Substitutions in a minibinder against a RelE/ParE family toxin

The target is a type II toxin-antitoxin system RelE/ParE family toxin.

Target sequence: MSQIRYNNTTNWKIIYFSESVQQEILVMPAGFLARYLRYSDRMEVFGPDLGMPHTRAMGEGLFELRLKATEGIARVFYCTVDGKKIVVLHQFIKKTGKTPSREFETARRRMREVKKNANTQRT

Starting binder sequence: EKLDLSNLYKAFRQVLDDMAAEKGRPPFSDEQVDELFNRVMSEAASKNVSILSVFREFIKYLDEQ

In silico complex, binder last:
Amino acid sequence: MSQIRYNNTTNWKIIYFSESVQQEILVMPAGFLARYLRYSDRMEVFGPDLGMPHTRAMGEGLFELRLKATEGIARVFYCTVDGKKIVVLHQFIKKTGKTPSREFETARRRMREVKKNANTQRT
Amino acid sequence: EKLDLSNLYKAFRQVLDDMAAEKGRPPFSDEQVDELFNRVMSEAASKNVSILSVFREFIKYLDEQ
């Protein structure tokens, strides 16, 4: 029985809400992109909840990836859908202070759309 | 919509430097980073796949070394 050949035999798959979201991730300032690449690699192995301080569960299957780099602070919102899929929903670069409610609202709206489509057999 | 290769290169180098440090290895030389970056970008272009996907597969490969 050799099921641990890669230590990640049941990988999660990361997909994007849209091509626009994928592009927005790709063009993030370098420090944020580097952190995103490292944490997304870990999520493929360990799943959506890497634990504080890196990720935060927001309730209802919504998660927040917390990126800190010399460029400042950024957030990436994502959710889970059936079949071990992580859907990246929204990102923004955080100014000082609190996350604007608009960013949360965008992420939650996209999550509802993704989960509604999954229920109608889109996957 | 225009790719910023300088930004992508900086991100790629930061990942490589972090991984080498985690493994207690000397950092990659500039020539090594240039070669690996060009290889990743060429593979993404030739296979018409997402640059993010190619970067993540490459990072996974390095992690296993």

All structures and binding outcomes here are computed rather than measured, and would need confirming by experiment.

Consider first the binder substitutions E22D and R56Y, which together are predicted to worsen binding. Position 22, in helix 1, keeps its salt bridge to target R38. In helix 3, R56 lies against target I14 and pairs with E44; tyrosine instead hydrogen-bonds to target E44 and the backbone of S40. These neutral bonds may not repay the lost charge pair and I14 contact. The starting design remains the template, the best so far, on which each step builds.

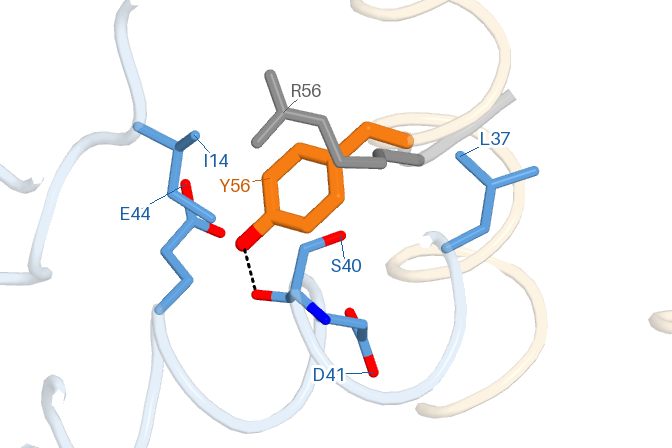
R56Y near target I14, S40 and E44, with the old side chain gray, the new one orange and target residues blue. In every panel, a dashed line is a polar contact in that particular model; the description keeps to bonds found in a majority of the models.

If the binder undergoes L52G and I59R, its complex is expected to form far less readily. L52, in helix 3, nestles against target Y16, I25 and L26, contacts that glycine cannot keep. R59 trades packing on target L37 for a salt bridge to D41, but approaches the positive R38. The binder shifts, and both lost hydrophobic contact and repulsion could contribute.

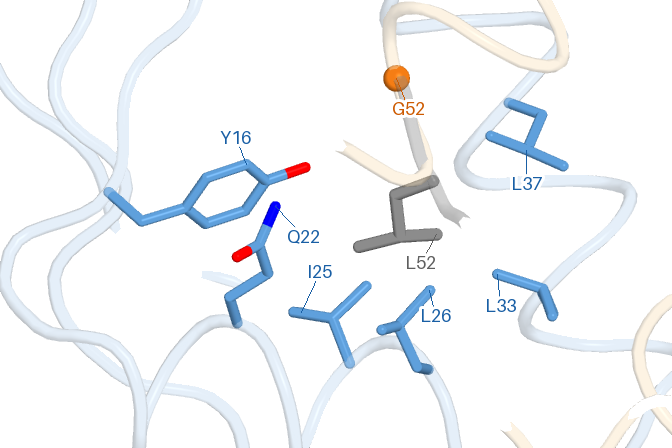
L52G beside target Y16, I25 and L26.

In comparison to the template, the binder carrying E1D and M19I shows essentially no change in predicted affinity. Neither acid at the binder's N-terminus holds a contact, and isoleucine in helix 1 rests against target R38 as methionine does. Both substitutions preserve the chemical character of their positions, and neither is kept.

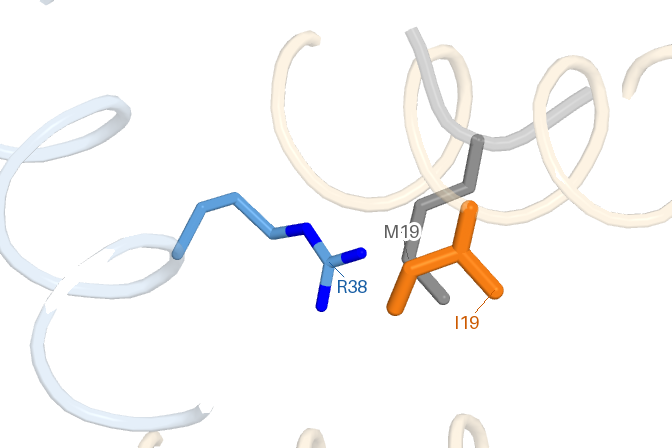
M19I next to target R38.

Of the template and the variant with E22I and F55Y, the better predicted binder is the template, by far. Isoleucine gives up the salt bridge and only grazes target R38. Y55, in helix 3, still meets target L37 but brings a hydroxyl to a nonpolar contact, while binder I59 loses touch with target L37 and D41. Either substitution could be responsible.

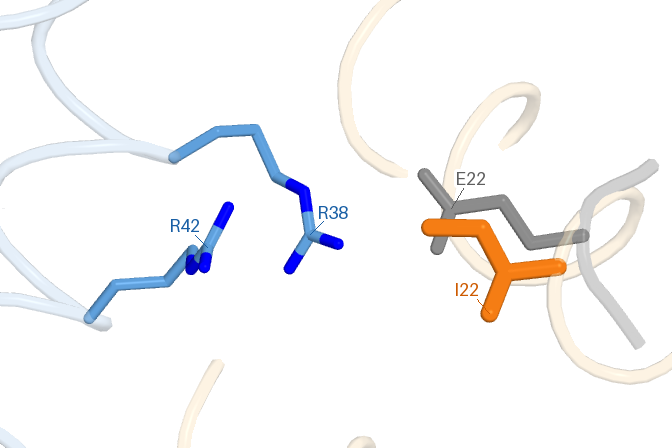
E22I with target R38 and R42.

The next step pairs N7W with L52S, and modelled binding worsens greatly. In the template, N7 of helix 1 hydrogen-bonds to the target backbone at M28 and A30. Tryptophan cannot mimic that compact amide, and serine lacks leucine's hydrophobic surface. The variant cannot be placed reliably, so these explanations rest on the old contacts alone.

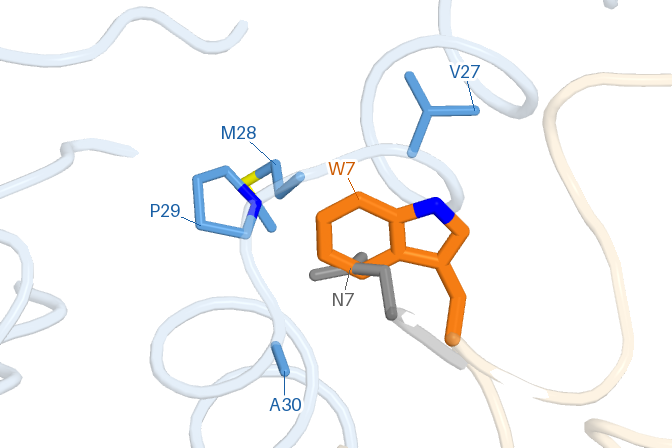
N7W beside target M28, P29 and A30.

Consider N7V with D18Q, which is predicted to weaken binding severely. Valine has no side-chain group to bond with the target backbone, and glutamine removes the helix 1 charge that pairs with target R35. Two polar attachments are thus at risk, although the variant's position is too uncertain to show what replaces them.

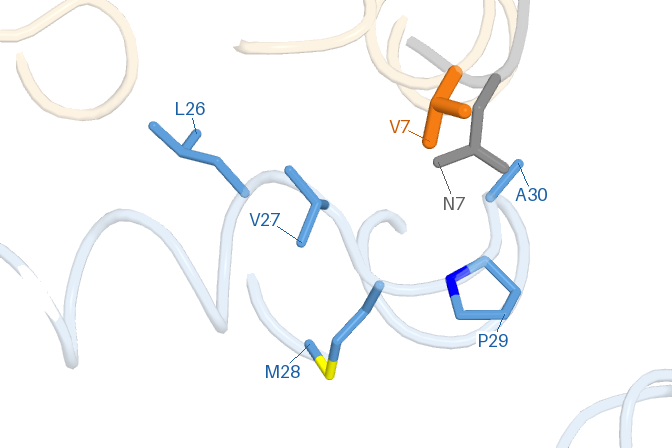
N7V alongside target residues L26 through A30.

If the binder takes on L52T and K60Y, the complex is expected to form less readily. The smaller, more polar threonine leaves target Y16, I25 and L26 and touches L37. At position 60 in helix 3, a salt bridge to target E44 gives way to packing against V45. The binder shifts, and its new contacts apparently fail to offset the losses.

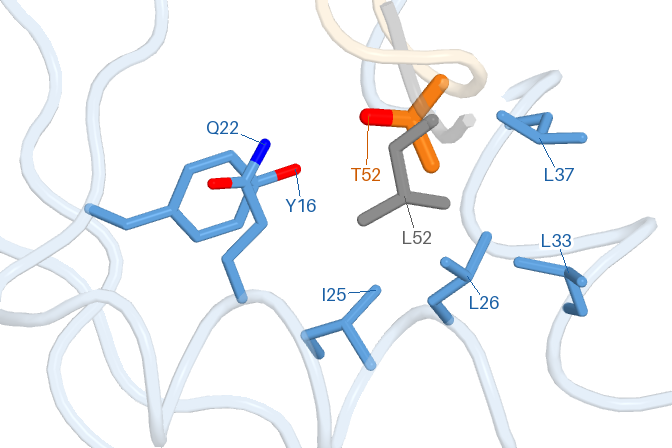
L52T among target Y16, I25, L26 and L37.

Compared with the template, the binder carrying E1F and N7Y shows a large loss of predicted affinity. E1 has no lasting contact to lose, so suspicion falls on position 7, where an aromatic ring replaces an amide fitted against a target loop. No dependable bound structure emerges to confirm this.

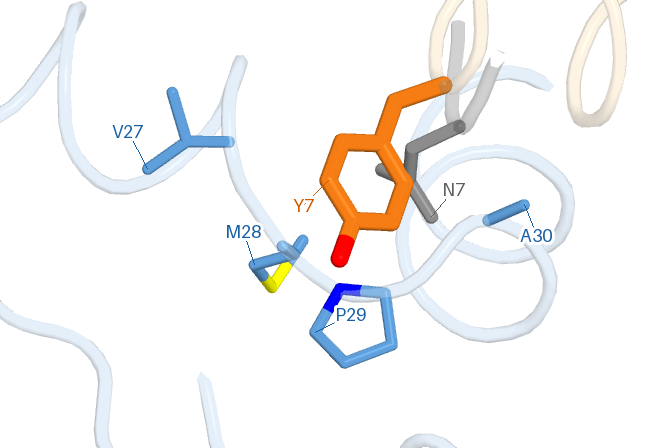
N7Y near target M28, P29 and A30.

Between the template and the variant with V15A and D18S, the better predicted binder is the variant. Alanine, in helix 1, reaches the same target residues as valine: A34, L37 and R38. Serine surrenders the salt bridge to target R35 and only brushes R38. The contacts do not explain the gain, though smaller side chains may let the helix sit more comfortably. Both substitutions enter the template.

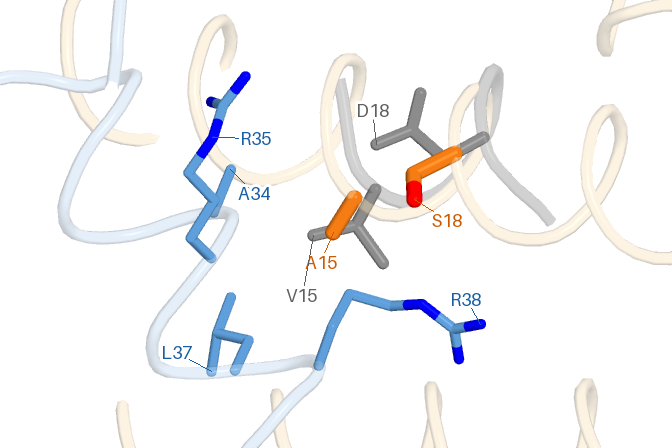
V15A and D18S with target A34, R35, L37 and R38.

With M19D and Y61V applied to this new template, computed binding worsens sharply. Aspartate still lies against target R38 but forms no salt bridge, and offers less nonpolar surface than methionine. Position 61 has no steady target contact with either residue; losing its ring might instead weaken the packing of helix 3 within the binder.

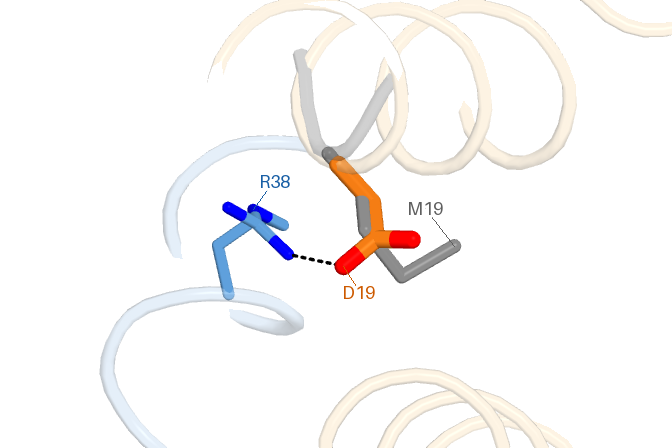
M19D next to target R38.

Consider Q14L and R56K, which together reduce predicted binding. Leucine, in helix 1, keeps the contact with target A34 and adds A30. Lysine preserves the salt bridge to target E44 but no longer reaches I14. Tyrosine at this position also loses I14, which suggests that arginine contributes reach as well as charge.

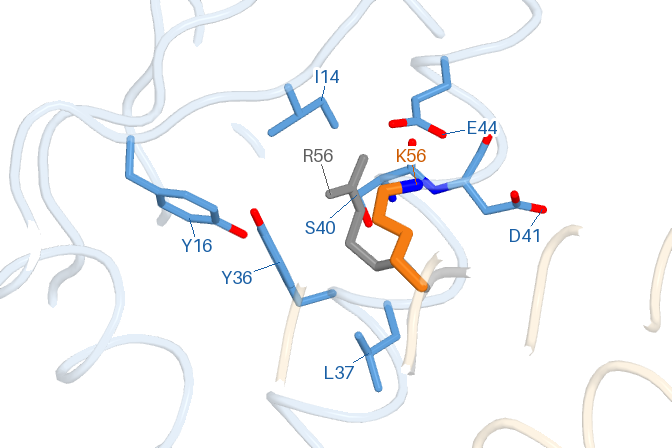
R56K with target I14, S40, D41 and E44.

If the binder undergoes L52V and E57L, its complex is predicted to form much less readily. In the current template, L52 touches target Y16, Q22, I25 and Y36, whereas the shorter valine only skims Y16, Y36 and L37. Position 57 holds no target contact before or after. Hydrophobicity at position 52 therefore seems insufficient without leucine's length.

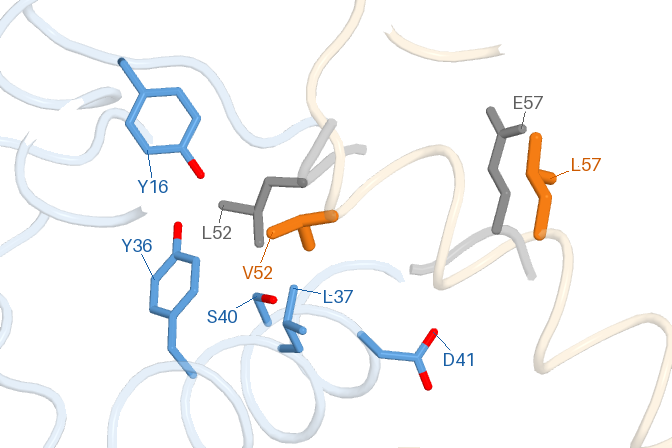
L52V and E57L with target Y16, Y36 and L37, the old binder laid onto the new pose.

Relative to the template, the binder carrying A15M and D63F shows a steep loss of computed affinity. Methionine keeps target L37 and R38 but loses A34, perhaps because its bulk holds the helices apart. Phenylalanine, in helix 3, removes a like charge near target D41 yet finds no contact of its own. Any relief from repulsion appears to be outweighed.

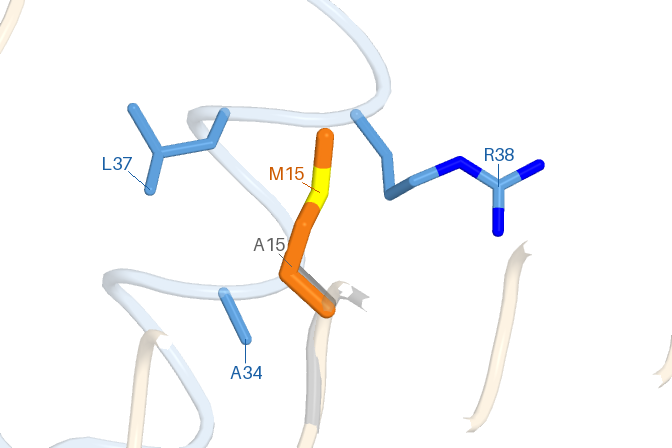
A15M opposite target A34, L37 and R38.

Of the template and the variant with A15K and Y61K, the predictions strongly favor the template. The variant has no trustworthy bound arrangement. Lysine at position 15 would put a long, positive side chain where alanine fits beside target R38, inviting crowding and repulsion. Replacing Y61 may also unsettle the binder's fold.

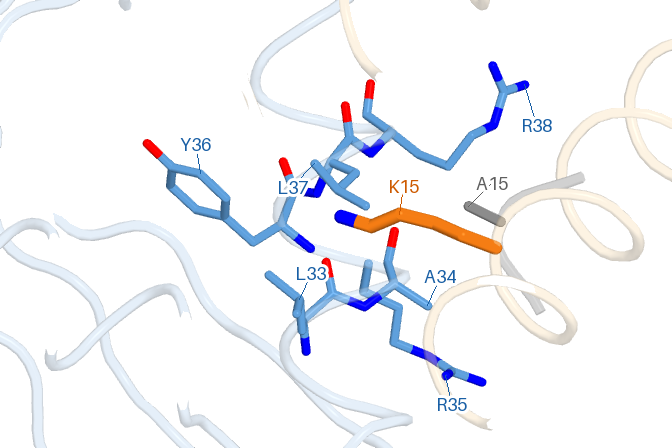
A15K near target A34, L37 and R38, with the variant laid onto the earlier design's pose.

For A11V combined with K60Y, modelled binding falls greatly, and the geometry of the complex is uncertain. In the template, A11 of helix 1 sits against target A30 and L33, while K60 now only brushes target N11, D41 and E44. A branched valine may be too wide for the alanine site, although the tyrosine could share responsibility.

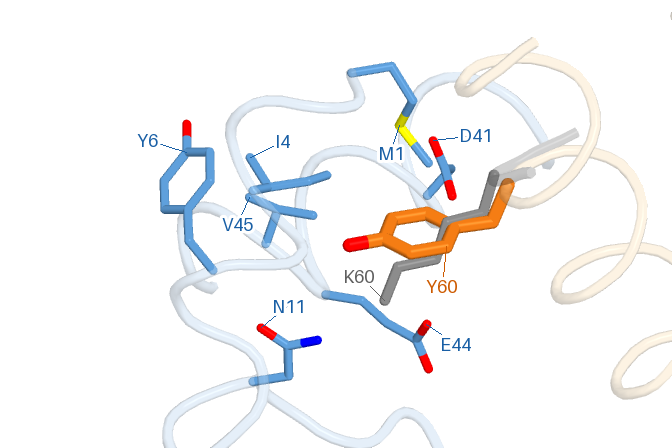
K60Y with target N11, D41, E44 and V45.

Consider N7A together with A11F, which is expected to impair binding severely. Alanine removes the amide that bonds to the target backbone, and phenylalanine puts a ring where a methyl group meets target A30 and L33. Lost hydrogen bonds and crowding are plausible causes, but no reliable placement is available to check them.

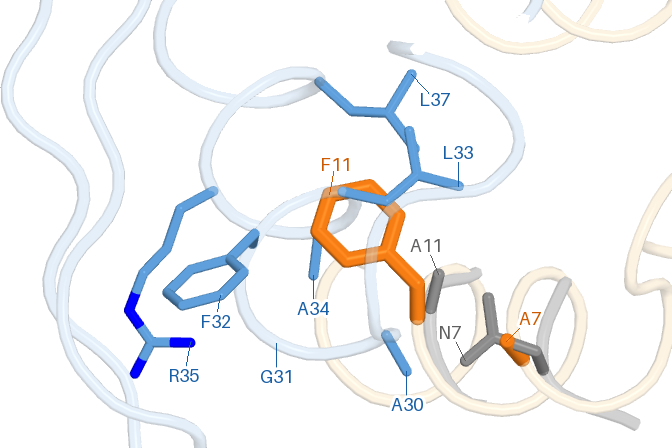
N7A and A11F near target A30, L33 and A34, with the variant laid onto the earlier design's pose.

If the binder undergoes E22D and E31A, its complex is predicted to form more readily. E22 pairs with target R38 and R42 in this template, and the shorter aspartate keeps only R38. Position 31, in helix 2, has no steady target contact either way. Binder S18 gains a hydrogen bond to target R38 and binder F55 reaches target L26, suggesting a subtly better fit. E22D also appears in the unfavorable first step, so its companion substitution or the altered template may matter. Both substitutions are kept.

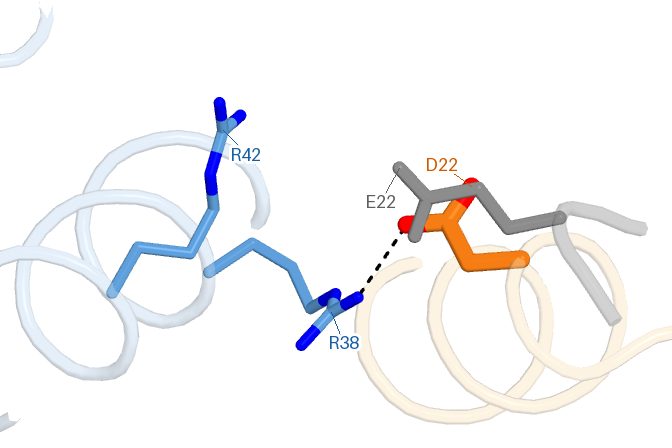
E22D with target R38 and R42.

The best design overall carries V15A, D18S, E22D and E31A. It is predicted to bind far better than the start, and its interface is modelled with confidence.

Final binder sequence: EKLDLSNLYKAFRQALDSMAADKGRPPFSDAQVDELFNRVMSEAASKNVSILSVFREFIKYLDEQ

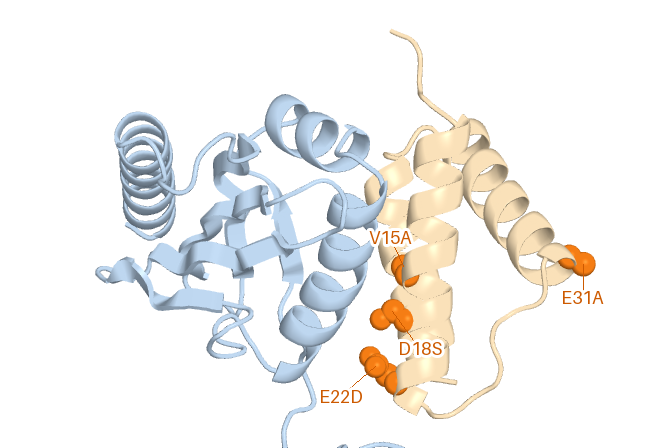
The whole final complex, with the target pale blue, the binder pale orange and side chains that differ from the start as orange spheres.

The predictions favor a binder that meets this target with helices 1 and 3, although every step changes two residues, so preferences at single positions remain inferences. On helix 1, they favor asparagine at position 7 to bond with the target backbone at M28 and A30, and alanines at 11 and 15 against the target helix from A30 to R38. Target R38 is best served by serine at binder position 18, a nonpolar side chain at 19 and an acid at 22. On helix 3, they favor leucine at 52 for the target patch around Y16, I25 and L26, phenylalanine at 55 against target L26 and L37, and arginine at 56 spanning target I14 and E44.

The same predictions argue against replacing binder N7, enlarging the alanines at 11 and 15, shortening L52 or removing the charge at 22. Binder Y61 also seems worth keeping despite its lack of target contact, since both variants that replace it are predicted to bind far worse.